# A nanobody at an arginine-bearing loop of ribose-5-phosphate isomerase B

An arginine, long and positively charged, sits beside a phenylalanine on a loop of our target, ribose-5-phosphate isomerase B from Gemmatimonadota. The binder is a nanobody directed at this loop. All structures and outcomes here are computer predictions, and no binding has been measured.

Target: MAHPGERIPIASDHAGFELKERLRTVLSEMGYSVDDIGTHSTASTDYPDYAHPLSQQVSDGAVQRGVLLCGTGLGMSYVANRYPGVRAAVSWSPEIAALARKHNDANVLVLPARFVSDEDAIAILRTWLETPFEGGRHQGRVAKIEQTNEHGDDTPGSGA

Starting nanobody: QVQLVESGGGLVQPGGSLRLSCAASGISFLLSKVGWYRQAPGKQRELVARSYSTGSTSYADSVKGRFTISRDNDKSTVYLQMNSLKPEDTAVYYCNIITYDDETDEDIHSWGQGTQVTVSS

Modelled complex:
């Protein structure tokens, strides 16, 4: 139930602001240490400004998981998924969120604030937080995500 | 240009059921949020139910478990199934469709003319 010590960064653009404020309360009630990166009002903003700091923290391993919100979720996911080790999943149902965890080890939840009710967003968040990665055959598939089309790369250190 | 035509209202006894329909034209229904509001005499218009294009729904607390919103994208029609009706459900019910104007970053509301629902013994 309570998850003392796990820090969860959360960020949105203006379209996700009101839902983010609701989800901050939900995360705190569940026992998480919430790090609200912004935005902090409904004034128009650029979603990459919020996605980058959160995604960097997940990529660096400073936190284990994060939550991003914008209108469709798509822009946030584009930015987040450019970071090594980040697996950002746009989820608009609890089933998608569960499978994103079970099969894909998603470590960033992305919510499409204009397309889900507050009640469903909360259910998605709880499901995503509480569903473990299954490992097994999925572990090898997930590991392939970080593979690049590397041919002829003689850069020093590529073997380290 | 946008036209919303509600139907299905009427007089029903307490405990009864009604199914409201709202046929939409002149709008990109598939991409819209759809919903139902109601207004009882002397009261403010209130949200009853909303359906997002993703299938996500929300309901007023007073109708949860009794009303179900649904949509048929092929027919550009939104429905409200109203079960276990009570006298306090008596109101004019309005179809509401919301489209997003990406140039102004604003939601645009379109409204129907309303259909009367009366629950009395």

Numbering runs sequentially along each chain, without an antibody scheme. Each swap changes the nanobody, and each mutant is built on and compared with the template, the best design so far.

At the start, the nanobody's CDR2 loop lies along target residues Arg114 to Ser117. Its CDR1 and CDR3 approach Arg114, CDR3 also reaches the target's His14, and framework Lys64 forms a salt bridge with the target's Glu119.

## CDR2 and CDR3 along the target loop

Problem. Ser53 in CDR2 only grazes the target's Phe115. What does S53P do?

Solution. The mutant ranks lower, and the model cannot place it reliably. Proline restricts the backbone, which this template may tolerate poorly.

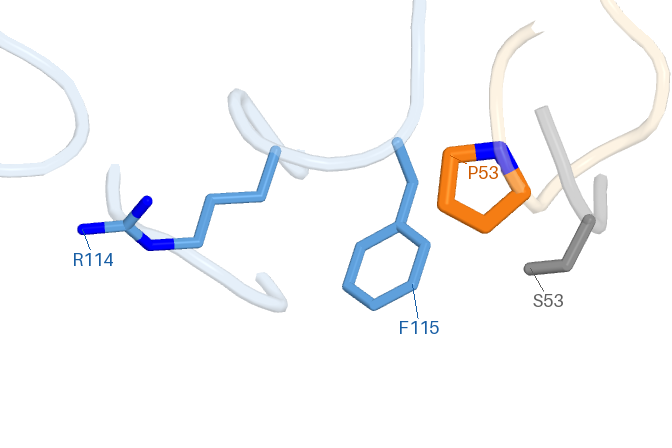
S53P near target Arg114 and Phe115, with the old side chain gray, the new one orange and target residues blue. The close-ups each come from a single predicted structure, whose polar contacts are dashed; the discussion ignores those that don't recur across predictions.

Problem. Ser58 in CDR2 brushes the target's Ser117. How does S58T compare?

Solution. It is disfavored by the calculation, with no dependable pose. Threonine keeps the hydroxyl but adds a methyl branch, for which there may be little room.

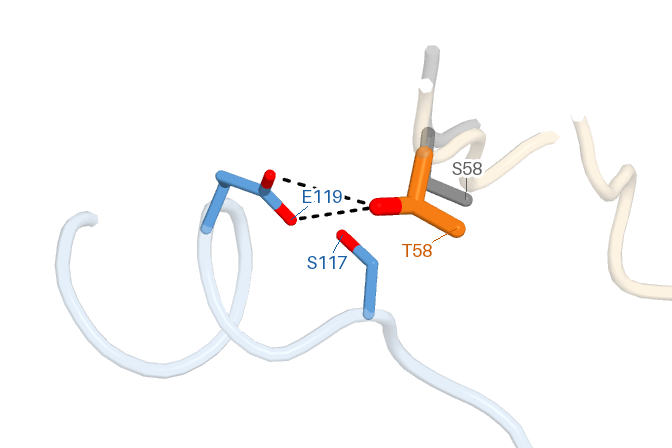
S58T beside target Ser117 and Glu119.

Problem. Tyr100 in CDR3 rests against the target's Arg114. What follows from Y100E?

Solution. The modelled interface deteriorates and the pose becomes uncertain. Glutamate could pair with arginine in principle, but this position may need packing surface more than another charge in an already acidic CDR3.

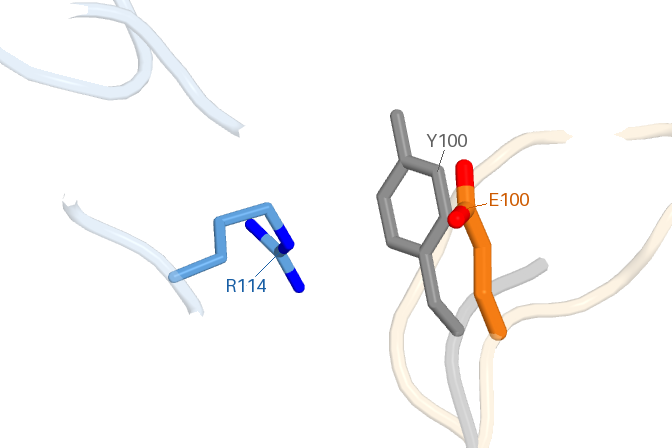
Y100E laid onto the template's pose, near target Arg114.

Problem. Ser53 has only its faint contact with target Phe115. How does the greasier S53L fare?

Solution. It ranks lower, without a trustworthy placement. Leucine often suits an aromatic neighbor, but its bulk may be hard to fit here.

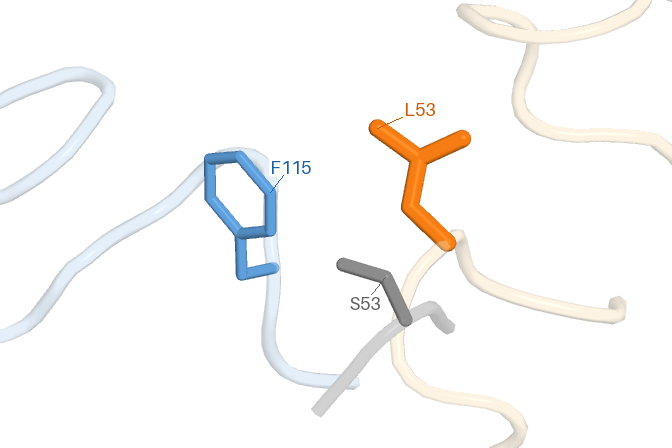
S53L beside target Phe115.

Problem. In CDR3, Tyr100 leans on target Arg114, while Asp105 packs against and hydrogen-bonds to target His14. What happens with Y100H + D105N?

Solution. The ranking is essentially unchanged, and the template stays. His100 still packs against Arg114, whereas Asn105 only skims His14. The nanobody's Lys33 no longer holds its positive charge close to Arg114, so a lost bond and eased repulsion may offset each other.

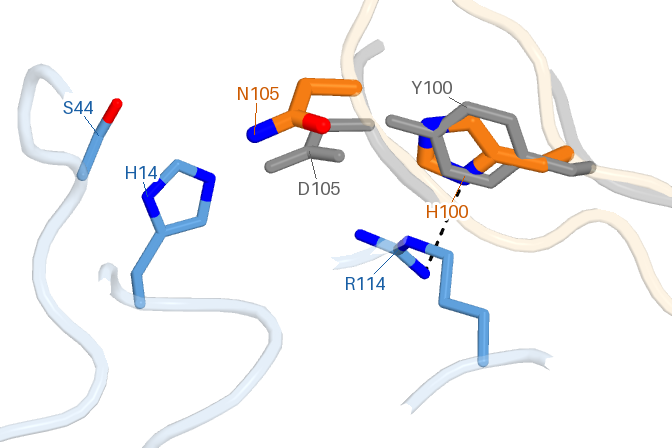
Y100H + D105N with target His14, Ser44 and Arg114.

Problem. Asp107 in CDR3 forms a salt bridge with target Arg114. What is the effect of D107G?

Solution. The calculation disfavors it and gives no reliable pose. Glycine removes the negative charge and loosens the backbone, and either could unsettle the loop.

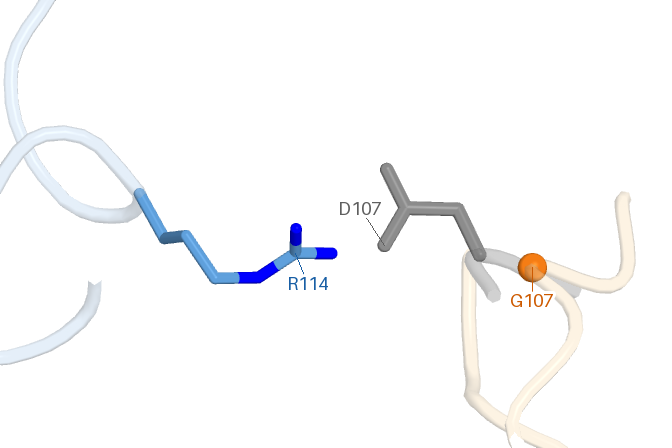
D107G laid onto the template's pose, near target Arg114.

Problem. Where does the polar swap S53N rank, given Ser53's light touch on target Phe115?

Solution. It ranks below the template, and its placement is doubtful. Asparagine's larger polar group may be a poor match for the phenyl ring.

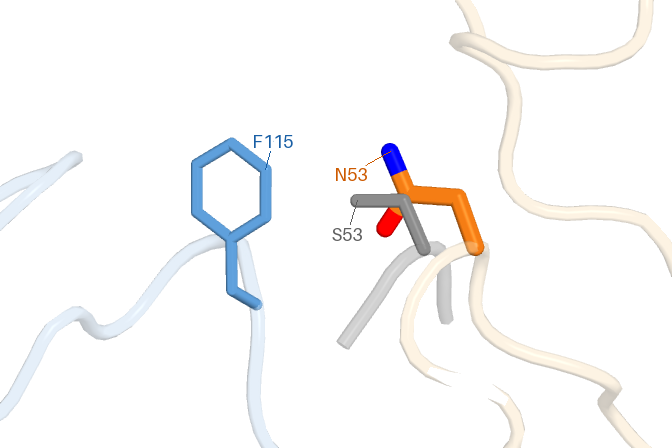
S53N beside target Phe115.

Problem. Ser58 makes only glancing contact with target Ser117. What does S58A bring?

Solution. The modelled interface improves, and this mutant becomes the template. Ala58 touches Ser117 just as lightly, so contacts do not explain the gain. Taken with the threonine result, it suggests that a small side chain suits this position.

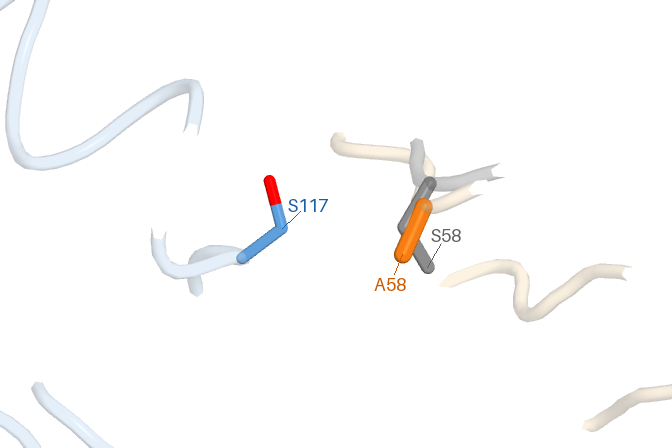
S58A beside target Ser117.

Problem. D107W puts tryptophan in place of the aspartate that pairs with target Arg114. How does the model respond?

Solution. The mutant ranks far lower and has no credible pose. Tryptophan can stack on arginine, but like glycine it gives up the salt bridge, the likely shared cause. Its bulk may add to the cost.

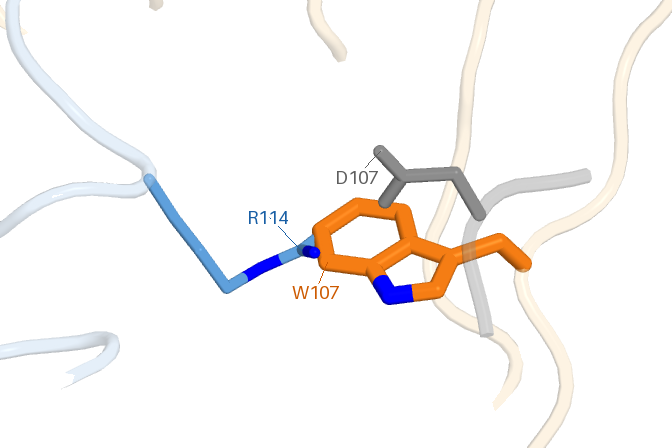
D107W laid onto the template's pose, near target Arg114.

## CDR3 and its neighboring loops

Problem. Ser53 grazes target Phe115, and Glu106 in CDR3 has no lasting target contact. What comes of S53P + E106L?

Solution. The pair is disfavored. Pro53 packs against Phe115 and Leu106 against target Ser44, while Asp105 gains hydrogen bonds to Ser44 and, through the backbone, to His14. Lys33's charge is no longer near Arg114. However, the nanobody's Tyr52 loses its packing with Arg114, and its Ser56 with target Val116. These CDR2 losses may outweigh the gains.

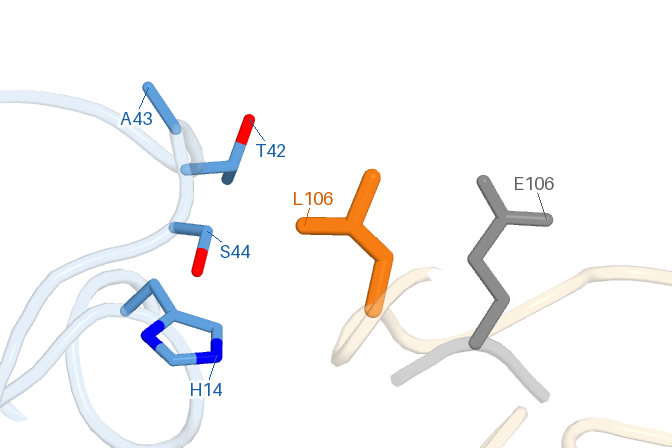
The E106L swap with target His14, Thr42, Ala43 and Ser44.

Problem. Thr54 in CDR2 packs against target Trp92 and Phe115 and hydrogen-bonds to the Phe115 backbone, while Tyr100 lies against Arg114. How does T54I + Y100L perform?

Solution. The modelled interface deteriorates sharply, leaving no dependable pose. Isoleucine lacks threonine's hydroxyl, so losing the hydrogen bond is a plausible cause, though Leu100 may share responsibility.

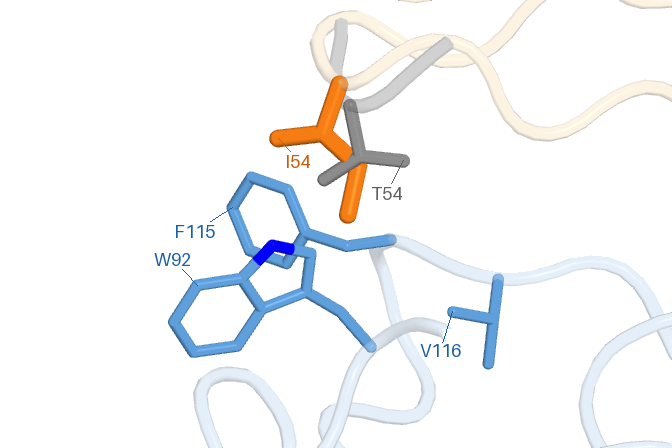
The T54I swap with target Trp92, Phe115 and Val116.

Problem. Ile108 in CDR3 makes no persistent contact with the target. Does I108V matter?

Solution. The mutant ranks about level, and the template is retained. Val108 also stays clear of the target. Asp105 loses its packing against His14, apparently at little cost.

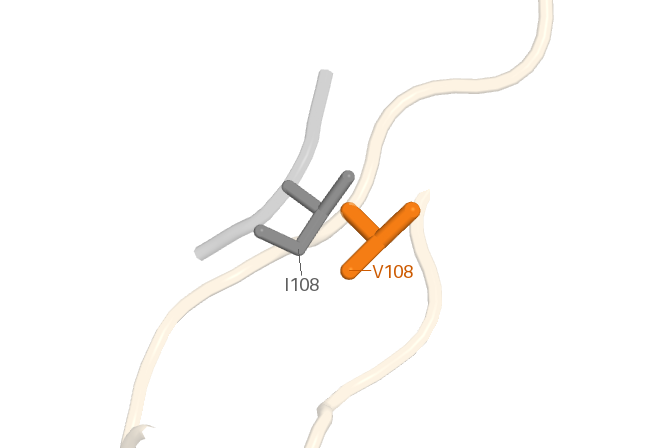
I108V, with no target residue near enough to be drawn.

Problem. Tyr100 packs against target Arg114, and Glu106 has no steady partner. What about Y100V + E106L?

Solution. The calculation favors this mutant, and both swaps enter the template. Val100 keeps the packing with Arg114, and Leu106 settles against target His14 and Ser44. The nanobody's Thr104 and Asp105 gain backbone hydrogen bonds to Ser44 and His14, respectively. Lys33's charge moves clear of Arg114, although Asp105 now sits near the like-charged Asp13 of the target. CDR3 seems better seated, but neither swap can be credited alone.

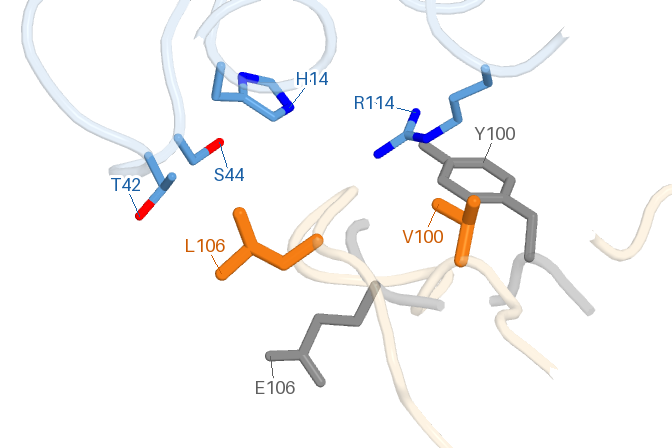
Y100V + E106L with target His14, Thr42, Ser44 and Arg114.

Problem. Asp105 now forms a salt bridge with target Arg114, packs against and hydrogen-bonds to His14, and has backbone hydrogen bonds with both. It also lies near the negative Asp13. What does D105S do?

Solution. It ranks much lower. Ser105 keeps only the backbone hydrogen bonds, so the side-chain contacts seem worth more than relief from Asp13. Asparagine was tolerated earlier, but alongside another swap and before this salt bridge appeared.

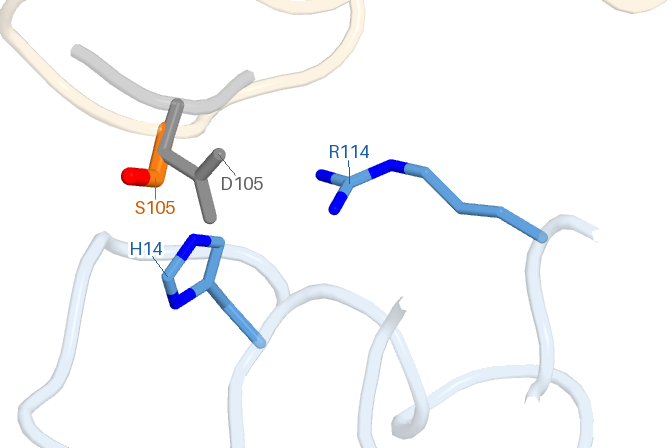
D105S with target His14 and Arg114.

## CDR1 and CDR2 around Arg114 and Phe115

Problem. Lys33 in CDR1 now makes only slight contact with target Arg114. How does K33R rank?

Solution. It ranks higher and is carried forward. Arg33 packs against Arg114 despite bringing like charges together. The flat ends of arginines can stack, and the nearby Asp105 and Asp107 may soften the repulsion.

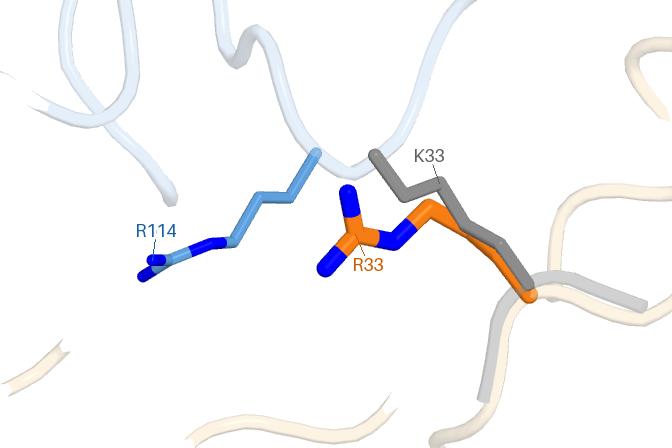
K33R beside target Arg114.

Problem. Tyr52 in CDR2 lies across target Arg114, Phe115, Val116 and Ser117. Thr54 packs against Phe115 and hydrogen-bonds to its backbone. What results from Y52H + T54F?

Solution. The pair is strongly disfavored. His52 trades packing with Arg114 for a hydrogen bond to its backbone and keeps the other contacts. Phe54 packs against Phe115 but loses the hydrogen bond. Both mutants lacking Thr54 fare badly, which points to its hydroxyl, although each carries a second swap.

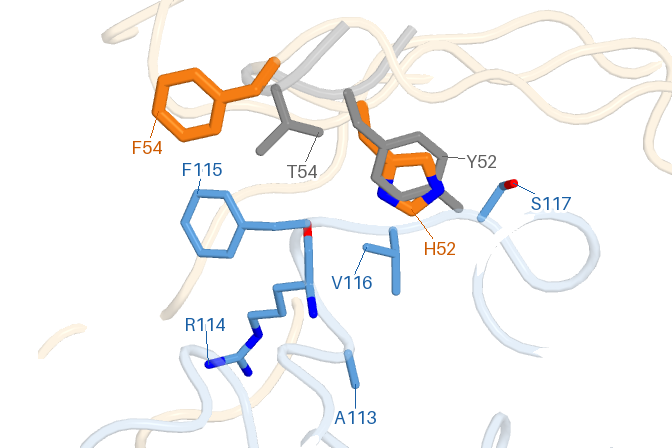
Y52H + T54F along target Ala113 to Ser117.

Problem. Ser53 still just brushes target Phe115. What does S53P do on the present template?

Solution. The modelled interface improves, and the swap is kept. Pro53 packs against Phe115, and Tyr52 and Ser56 retain the packing they lost in S53P + E106L. That mutant lacked only Val100 and Arg33, so one or both probably allow the rigid proline to fit.

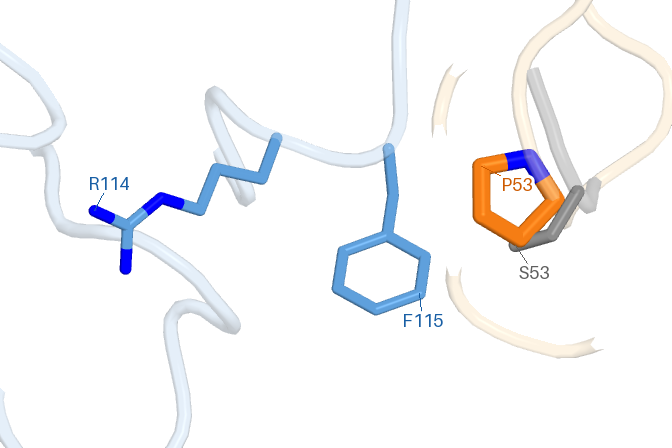
S53P near target Arg114 and Phe115.

## The whole interface

The best design carries K33R + S53P + S58A + Y100V + E106L. It ranks far above the starting nanobody, and its interface is predicted with confidence.

Final nanobody: QVQLVESGGGLVQPGGSLRLSCAASGISFLLSRVGWYRQAPGKQRELVARSYPTGSTAYADSVKGRFTISRDNDKSTVYLQMNSLKPEDTAVYYCNIITVDDETDLDIHSWGQGTQVTVSS

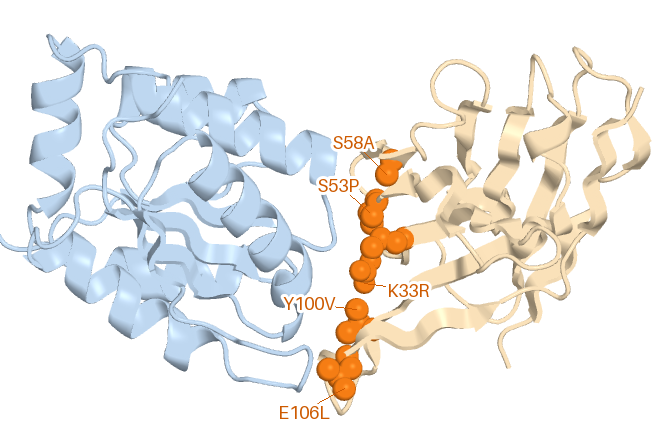
The final complex, with the target pale blue, the nanobody pale orange and side chains that differ from the start as orange spheres.

At the target's Arg114, the predictions favor a mix of charge pairing and packing. Nanobody Asp105 and Asp107 supply the salt bridges, while Arg33, Tyr52 and Val100 pack against it. Removing either salt bridge is costly, and glutamate at position 100 is disfavored.

From target Phe115 to Asp120, the favored design combines Tyr52's broad ring with hydrogen bonds from the small polar Thr54, Ser56 and Thr57, plus the salt bridge from Lys64 to Glu119. Position 58 does best as alanine. Proline at 53 helps only once the surrounding swaps are present.

At target His14 and Ser44, the model favors hydrophobic Leu106, introduced together with Val100, alongside hydrogen bonds from Thr104 and Asp105. The predictions argue against leucine or asparagine at 53 and threonine at 58, at least on the starting template, and, more tentatively, against replacing Thr54 with a hydrophobic residue.